# Fitting a Minibinder to the Helical Surface of DarP

A helical surface that mixes small hydrophobic patches with long, charged side chains poses a difficult chemical problem. A binder must cover the nonpolar groups while leaving each nearby charge either a partner or access to water. The target here is the dual-action ribosomal maturation protein DarP from Burkholderiales, and the binder has 73 residues. All structures and binding effects described, however plausible, are computed rather than measured.

Target sequence: MSPRRPSVPLEQEPDAEVDDGVDENGYSRPSKSQLKRESHELQELGEALLELPANRVDDLDLSDRLREVIADAHRVKTHEGRRRQLQLLGKLMRGIDPQPIREAVASFRLGHARNALALHQVEVWRSDLIANDSAITRWIGQYPQSDVQQLRQLLRAARRDVQPDAAPGLAQRQQRAYRELFQWLRAVLEAESNDEEEQSHERDNRDDEIND

Starting binder: MDIDELKEIYRKLKQRFARRSGDREKQKYLEPFLKAVADEMRAFKYSKNPARKQIRIESIEEILKLIREIEEQ

Predicted complex (target, then binder):
Amino acid sequence: MSPRRPSVPLEQEPDAEVDDGVDENGYSRPSKSQLKRESHELQELGEALLELPANRVDDLDLSDRLREVIADAHRVKTHEGRRRQLQLLGKLMRGIDPQPIREAVASFRLGHARNALALHQVEVWRSDLIANDSAITRWIGQYPQSDVQQLRQLLRAARRDVQPDAAPGLAQRQQRAYRELFQWLRAVLEAESNDEEEQSHERDNRDDEIND
Amino acid sequence: MDIDELKEIYRKLKQRFARRSGDREKQKYLEPFLKAVADEMRAFKYSKNPARKQIRIESIEEILKLIREIEEQ
Repeated sequence: MSPRRPSVPLEQEPDAEVDDGVDENGYSRPSKSQLKRESHELQELGEALLELPANRVDDLDLSDRLREVIADAHRVKTHEGRRRQLQLLGKLMRGIDPQPIREAVASFRLGHARNALALHQVEVWRSDLIANDSAITRWIGQYPQSDVQQLRQLLRAARRDVQPDAAPGLAQRQQRAYRELFQWLRAVLEAESNDEEEQSHERDNRDDEIND
Repeated sequence: MDIDELKEIYRKLKQRFARRSGDREKQKYLEPFLKAVADEMRAFKYSKNPARKQIRIESIEEILKLIREIEEQ
């Protein structure tokens, strides 16, 4: 449900008796507050739709007209042009069922949040491992299948002191080791995540049949 | 859990985040998860398919569990 107008331009009729949410025949209808809220939610959904990666948009069953407006919105370089395209997008979305778009946006944002968390966890582990040998013990406890000898080699390289009179390439070498440690840690954490995802996918595959 | 229980847990989380005591870096990091919960609840609200409604509930439960685990670190 998407009201056509923002709440501010809406003019109340002169008789003023229709604010109880019931029409003159006694049937329930949405209040002005409810219509404004639903219109705002649909505009936000349109903005979220523009933020989806192209592959996620391709998976949606959108009309050619909607796809054109999305493409035009990405091409426009002015703030005025973008605002106009967002308004047009919102108008077109009032004529469709937005539920598949809501589900796609929710799925994408959850995945984005999980990726951000995973990267943060790698950063925390890297910092802790460089700073403190007790973190190595914690790591071994949580990831006993990981290659601890490789971890120690990467840590030694990342921890190496920079001598005050060192050759010009020494800082670059420490940055490389620091990045290599990050990538190694990330690979271990991703392997654990994939194992959990495989168990979840096995259950989800049984439930993936389309009945709607 | 049903959706009303999940909404109450979410409401309490939002109140904790509105308080500015504690770890601001952690709160900034968790805000995308709160937004993901809101998106899932909106998808639940408008879903007409019971199986899809259940998927939304399970997703919300997972996100709230992740938030709790991060807060306890």

Initially, binder helices 2 and 3 meet the target between Q99 and H120 and at E41. Each variant is built on, and compared with, the best design so far, called the baseline. Substitutions always refer to the binder.

## P32D

The P32D variant's predicted affinity for the target increases. Both proline and aspartate only graze target A113, but binder A36 gains contact with target L110. Removing proline may let helix 2 settle more regularly. P32D enters the baseline.

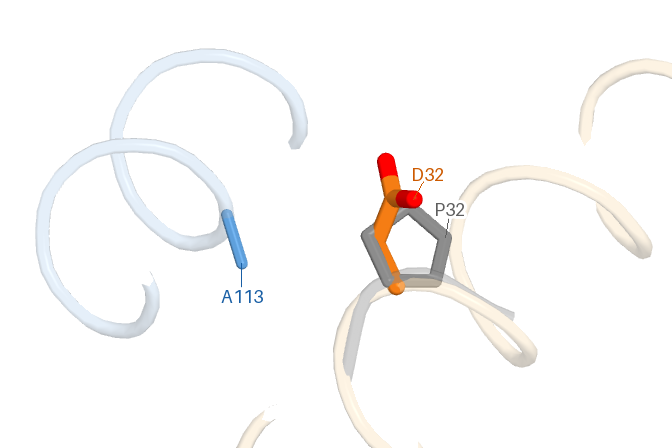
P32D beside target A113, with the old side chain gray, the new one orange and the target blue. Dashes in these pictures mark polar contacts in a single prediction; the text goes by what most predictions agree on, which may be fewer bonds.

## E40Y

Predicted binding with E40Y worsens sharply. The helix 2 glutamate only brushes target A106, and with tyrosine the binder cannot be placed reliably. So slight an original contact does not explain the loss.

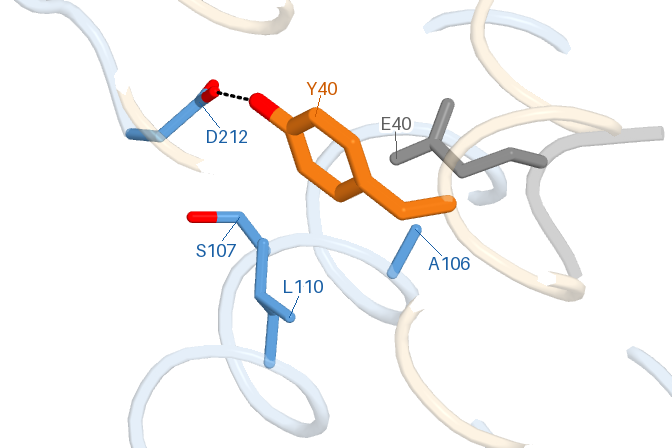
E40Y with target A106, S107, L110 and D212.

## Y46R

The Y46R substitution severely compromises modelled affinity. On helix 2, tyrosine hydrogen-bonds to target E41 and rests against target R102; the arginine variant has no dependable binding position. Replacing a ring with a positive charge beside R102 may be responsible.

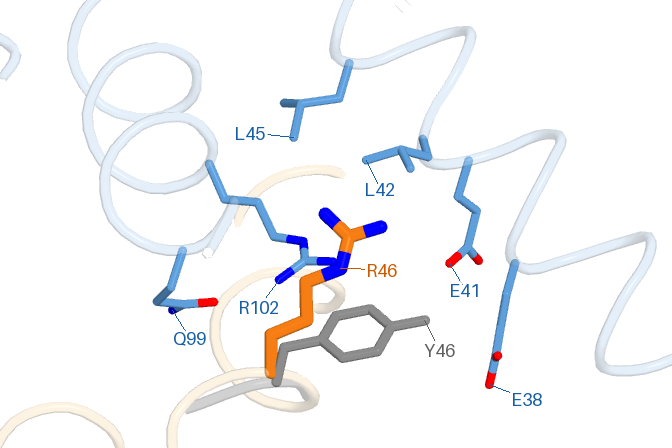
Y46R overlaid on the earlier pose, near target E41, Q99 and R102.

## D39A

The binder carrying D39A outperforms the baseline in predicted binding. Aspartate contacts target A106 and forms a salt bridge with target R109. Alanine gives up the bridge and nestles against target V105 and A106, while the binder shifts and its A36 meets R109. A methyl group plausibly lets helix 2 fit this nonpolar patch more closely. D39A is retained.

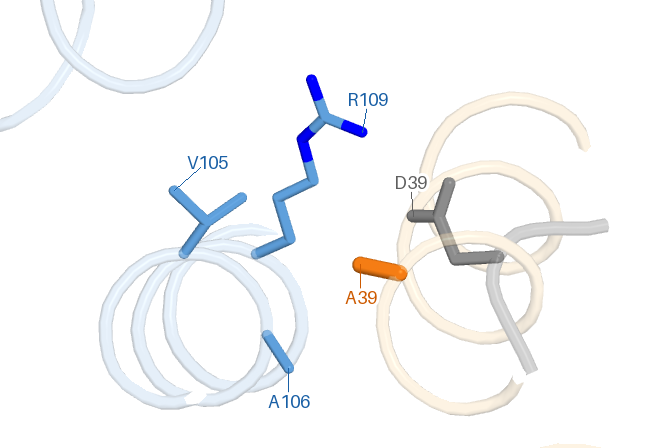
D39A with target V105, A106 and R109.

## F33Y+A39V+S47T

F33Y+A39V+S47T signals a large predicted affinity loss. The ring at 33 keeps target A113 and L117 but trades R114 for A116. Valine leaves target V105 and A106 and merely skims R109. Loop residue 47 stays peripheral, brushing target Q99 and now E103. The shifted binder gains contacts around target H120, Q121 and V124, but its K45 and Y46 lose their polar bonds to target E41. This variant cannot apportion the blame.

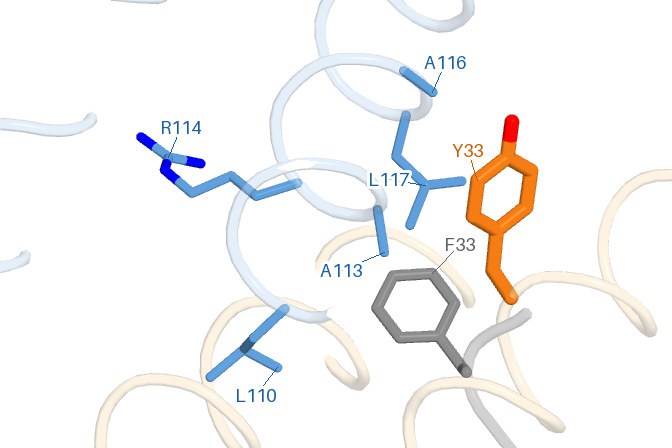
F33Y with target A113, R114, A116 and L117.

## Y46M

The Y46M variant's computed affinity decreases steeply, and no reliable complex emerges. Methionine lacks both the hydroxyl that bonds to target E41 and the ring that lies against R102. Since neutral and charged replacements both fare poorly, tyrosine's own features probably matter.

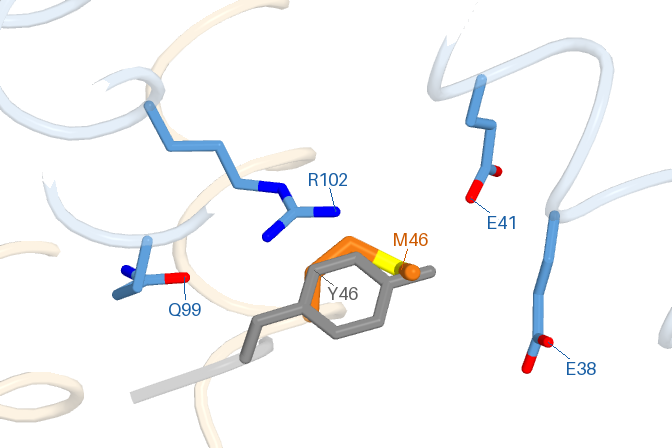
Y46M with target E38, E41, Q99 and R102.

## E40K

Modelled binding with E40K worsens greatly. Lysine keeps the contact with target A106 and adds L110. As the binder shifts, its R56 pairs with target E103, but its Y29 loses a hydrogen bond to target H120 and its E62 a salt bridge to target R114. The rearrangement may outweigh the local gain.

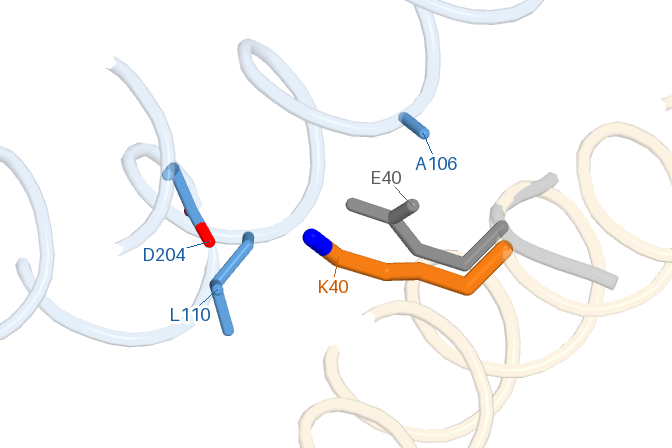
E40K with target A106, L110 and D204.

## A36E

The A36E substitution strongly compromises predicted affinity. Alanine on helix 2 fits against target R109 and L110, whereas glutamate leaves the binding geometry uncertain. Despite the nearby positive charge, there may be too little room for a carboxylate.

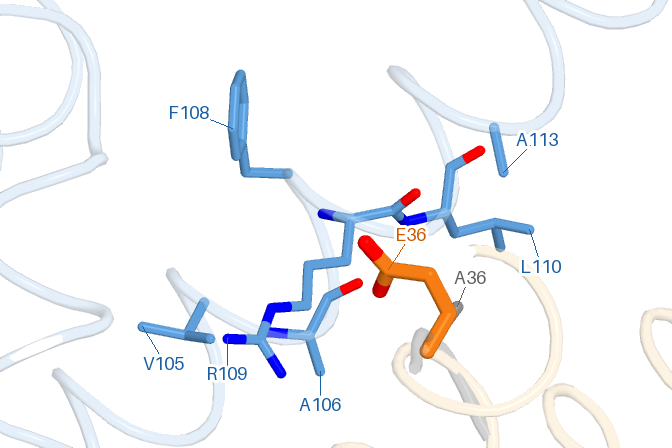
A36E overlaid on the earlier pose, near target A106, R109 and L110.

## A39V

Carrying A39V alone, the binder falls far below the baseline in predicted binding. Alanine's fit against target V105 and A106 gives way to an unresolved placement. With alanine ahead of both aspartate and valine, small size seems more important here than hydrophobicity.

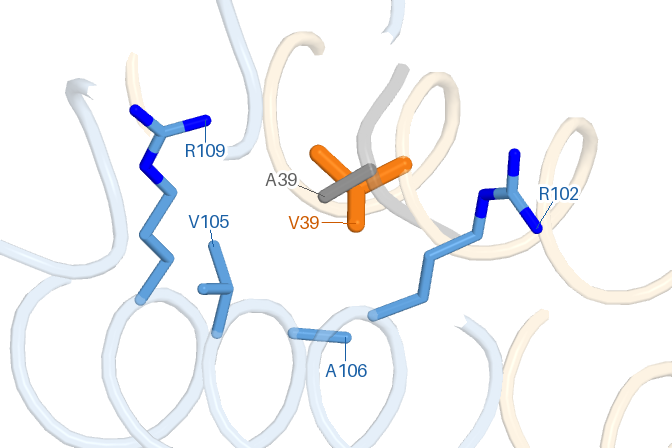
A39V with target R102, V105, A106 and R109.

## K35E+E62L+I70D

For K35E+E62L+I70D, the prediction is a large affinity loss. Residue 35 on helix 2 loosens its contact with target R109. On helix 3, residue 62 exchanges its salt bridge to target R114 for a glancing touch on L117, and residue 70 loses L117 as the binder shifts. Aspartate is a poor partner for leucine, but the individual effects remain unseparated.

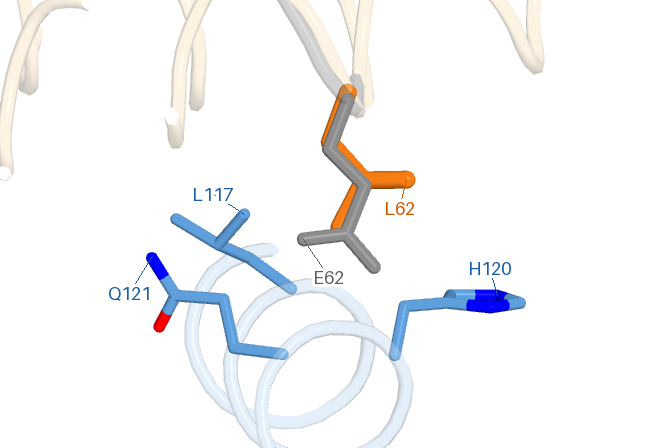
E62L near target L117, H120 and Q121, with the old binder overlaid on the new pose.

## F33Q

The F33Q variant's expected affinity drops sharply. Phenylalanine on helix 2 covers target A113, R114 and L117; with glutamine, no convincing arrangement appears. A flexible amide probably cannot replace that broad nonpolar face.

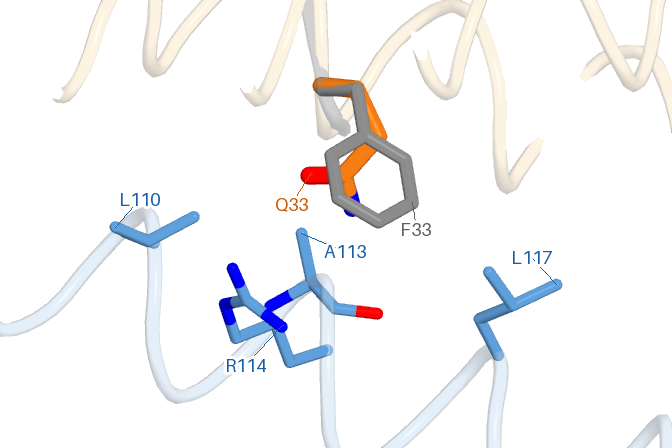
F33Q overlaid on the earlier pose, near target L110, A113, R114 and L117.

## E25L

Predicted binding with E25L holds. Glutamate on helix 2 touches target H120 but lies near the negative target E123. Leucine makes no lasting contact in the shifted complex, so relief of repulsion may offset lost packing. The baseline keeps E25.

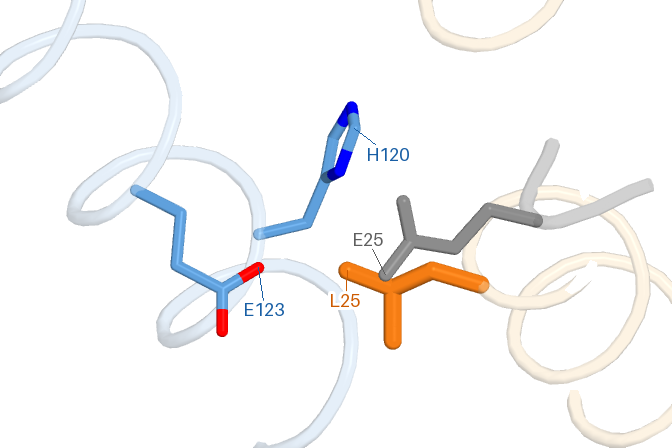
E25L with target H120 and E123.

## E40Y+R42M+S59N

The E40Y+R42M+S59N combination boosts predicted affinity. Tyrosine reaches target L110 as well as A106. Methionine preserves contact with target E41 but loses arginine's salt bridge to target E44. On helix 3, residue 59 moves its faint contact from target L110 to R203. The binder shifts, bringing its F33 against target L110, its K35 into a backbone hydrogen bond with target R109, and its A51 against target I210.

All three substitutions are carried forward. E40Y alone is strongly unfavorable on the baseline lacking D39A, so its effect appears to depend on context, and no single substitution can take the credit.

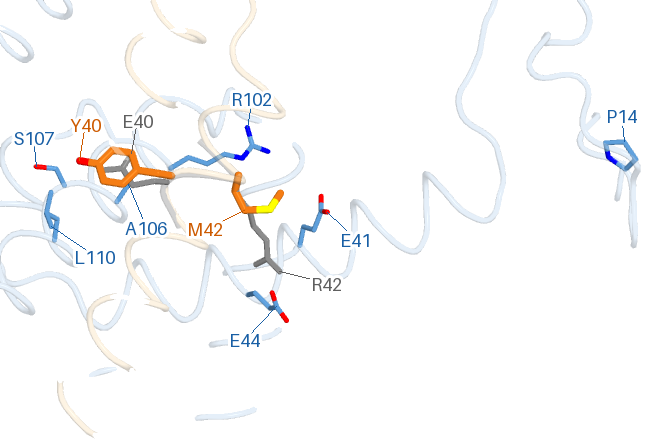
R42M and E40Y with target E41, E44, A106 and L110.

## A43L

The binder carrying A43L roughly matches the baseline in modelled binding. Alanine on helix 2 makes a backbone hydrogen bond to target Q99; leucine instead leans on target R102 and E103. Binder A39 loses target V105, and binder E62 loses its bridge to target R114. These changes may cancel, and A43 stays.

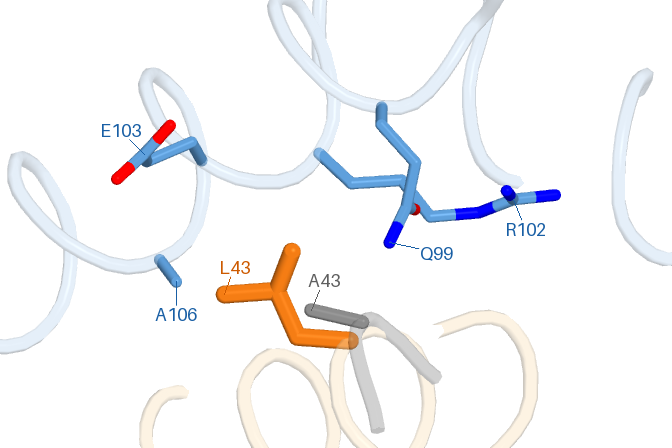
A43L with target Q99, R102, E103 and A106.

## Y29V

Y29V registers a predicted affinity gain. Tyrosine on helix 2 contacts target A116 and H120, and valine keeps both while adding L117. A compact hydrophobic group seems to suit this patch. Y29V joins the baseline.

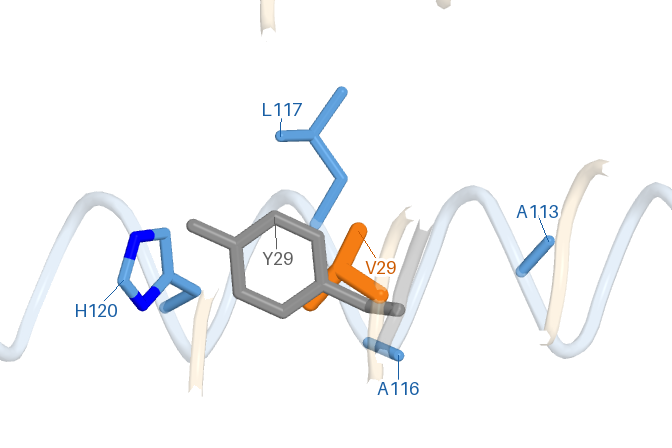
Y29V with target A113, A116, L117 and H120.

## D23N

The D23N variant's computed affinity is essentially maintained. Either side chain at this loop position only skims target H120, suggesting that the charge matters little. The baseline keeps D23.

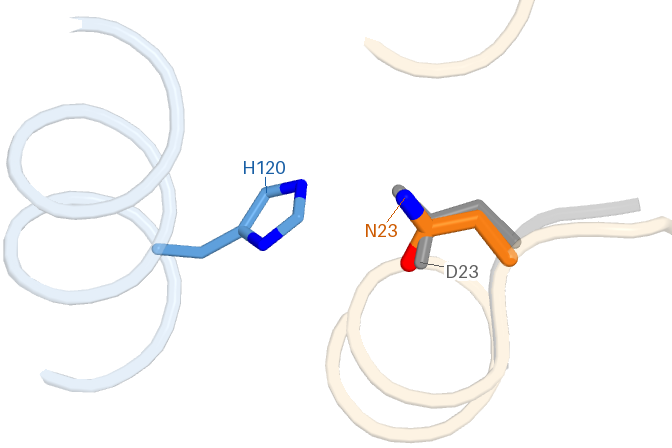
D23N beside target H120.

## A36I

Predicted binding with A36I worsens markedly. Residue 36 moves from target R109 and L110 to H120 and Q121. Binder V29 loses target L117 and H120, and binder D32 loses target A113. As with glutamate, extra bulk here appears to dislodge the helix.

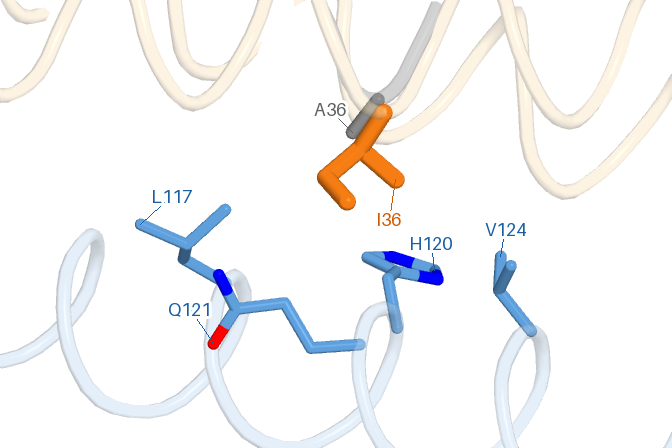
A36I near target L117, H120 and Q121, with the old binder overlaid on the new pose.

## N49R

The N49R substitution heavily compromises expected affinity. The loop asparagine hydrogen-bonds to target D212, whereas arginine finds no stable partner. The shifted binder gains some packing elsewhere, but its R52 loses its bonds to target D207 and its E25 approaches the like charge of target E123. A short polar group may fit this loop better than a long cation.

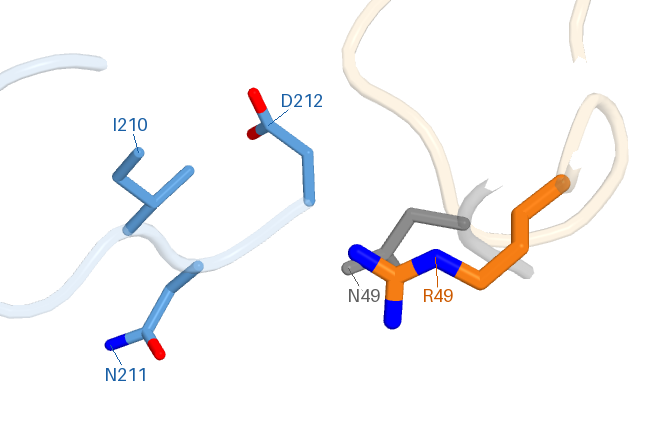
N49R with target I210, N211 and D212.

## The resulting design

The best design carries Y29V+P32D+D39A+E40Y+R42M+S59N. It is predicted to bind far better than the starting binder, with a confidently modelled interface.

Final binder: MDIDELKEIYRKLKQRFARRSGDREKQKVLEDFLKAVAAYMMAFKYSKNPARKQIRIENIEEILKLIREIEEQ

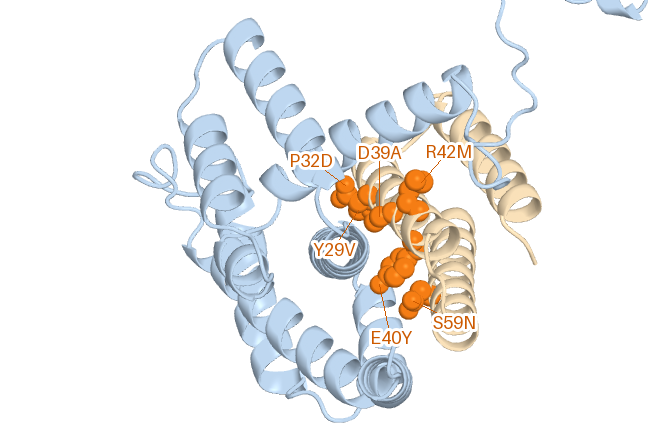
The final complex, with the target pale blue, the binder pale orange and the substituted side chains as orange spheres.

## What DarP asks of a binder

The predictions favor a closely fitted nonpolar face on binder helix 2: alanines at 36 and 39 against target V105, A106, R109 and L110, with phenylalanine at 33 and valine at 29 around target L117. Aspartate is preferred to proline at 32, and tyrosine at 46 supplies both a ring for target R102 and a hydrogen bond for target E41. Binder Y40, M42 and N59 are supported only as a set.

Polar contacts extend this face. Binder N49 and R52 engage target D212, while binder R52 and R56 pair with target D207. On helix 3, binder E58 and E62 meet target arginines, and binder I63 and I70 cover target L110 and L117, although none of these helix 3 residues is tested alone.

The predictions disfavor bulk at 36 or 39, loss of the rings at 33 or 46, lysine at 40 and arginine at 49. An opposite charge nearby is not sufficient reason to introduce a charged side chain, which must also fit.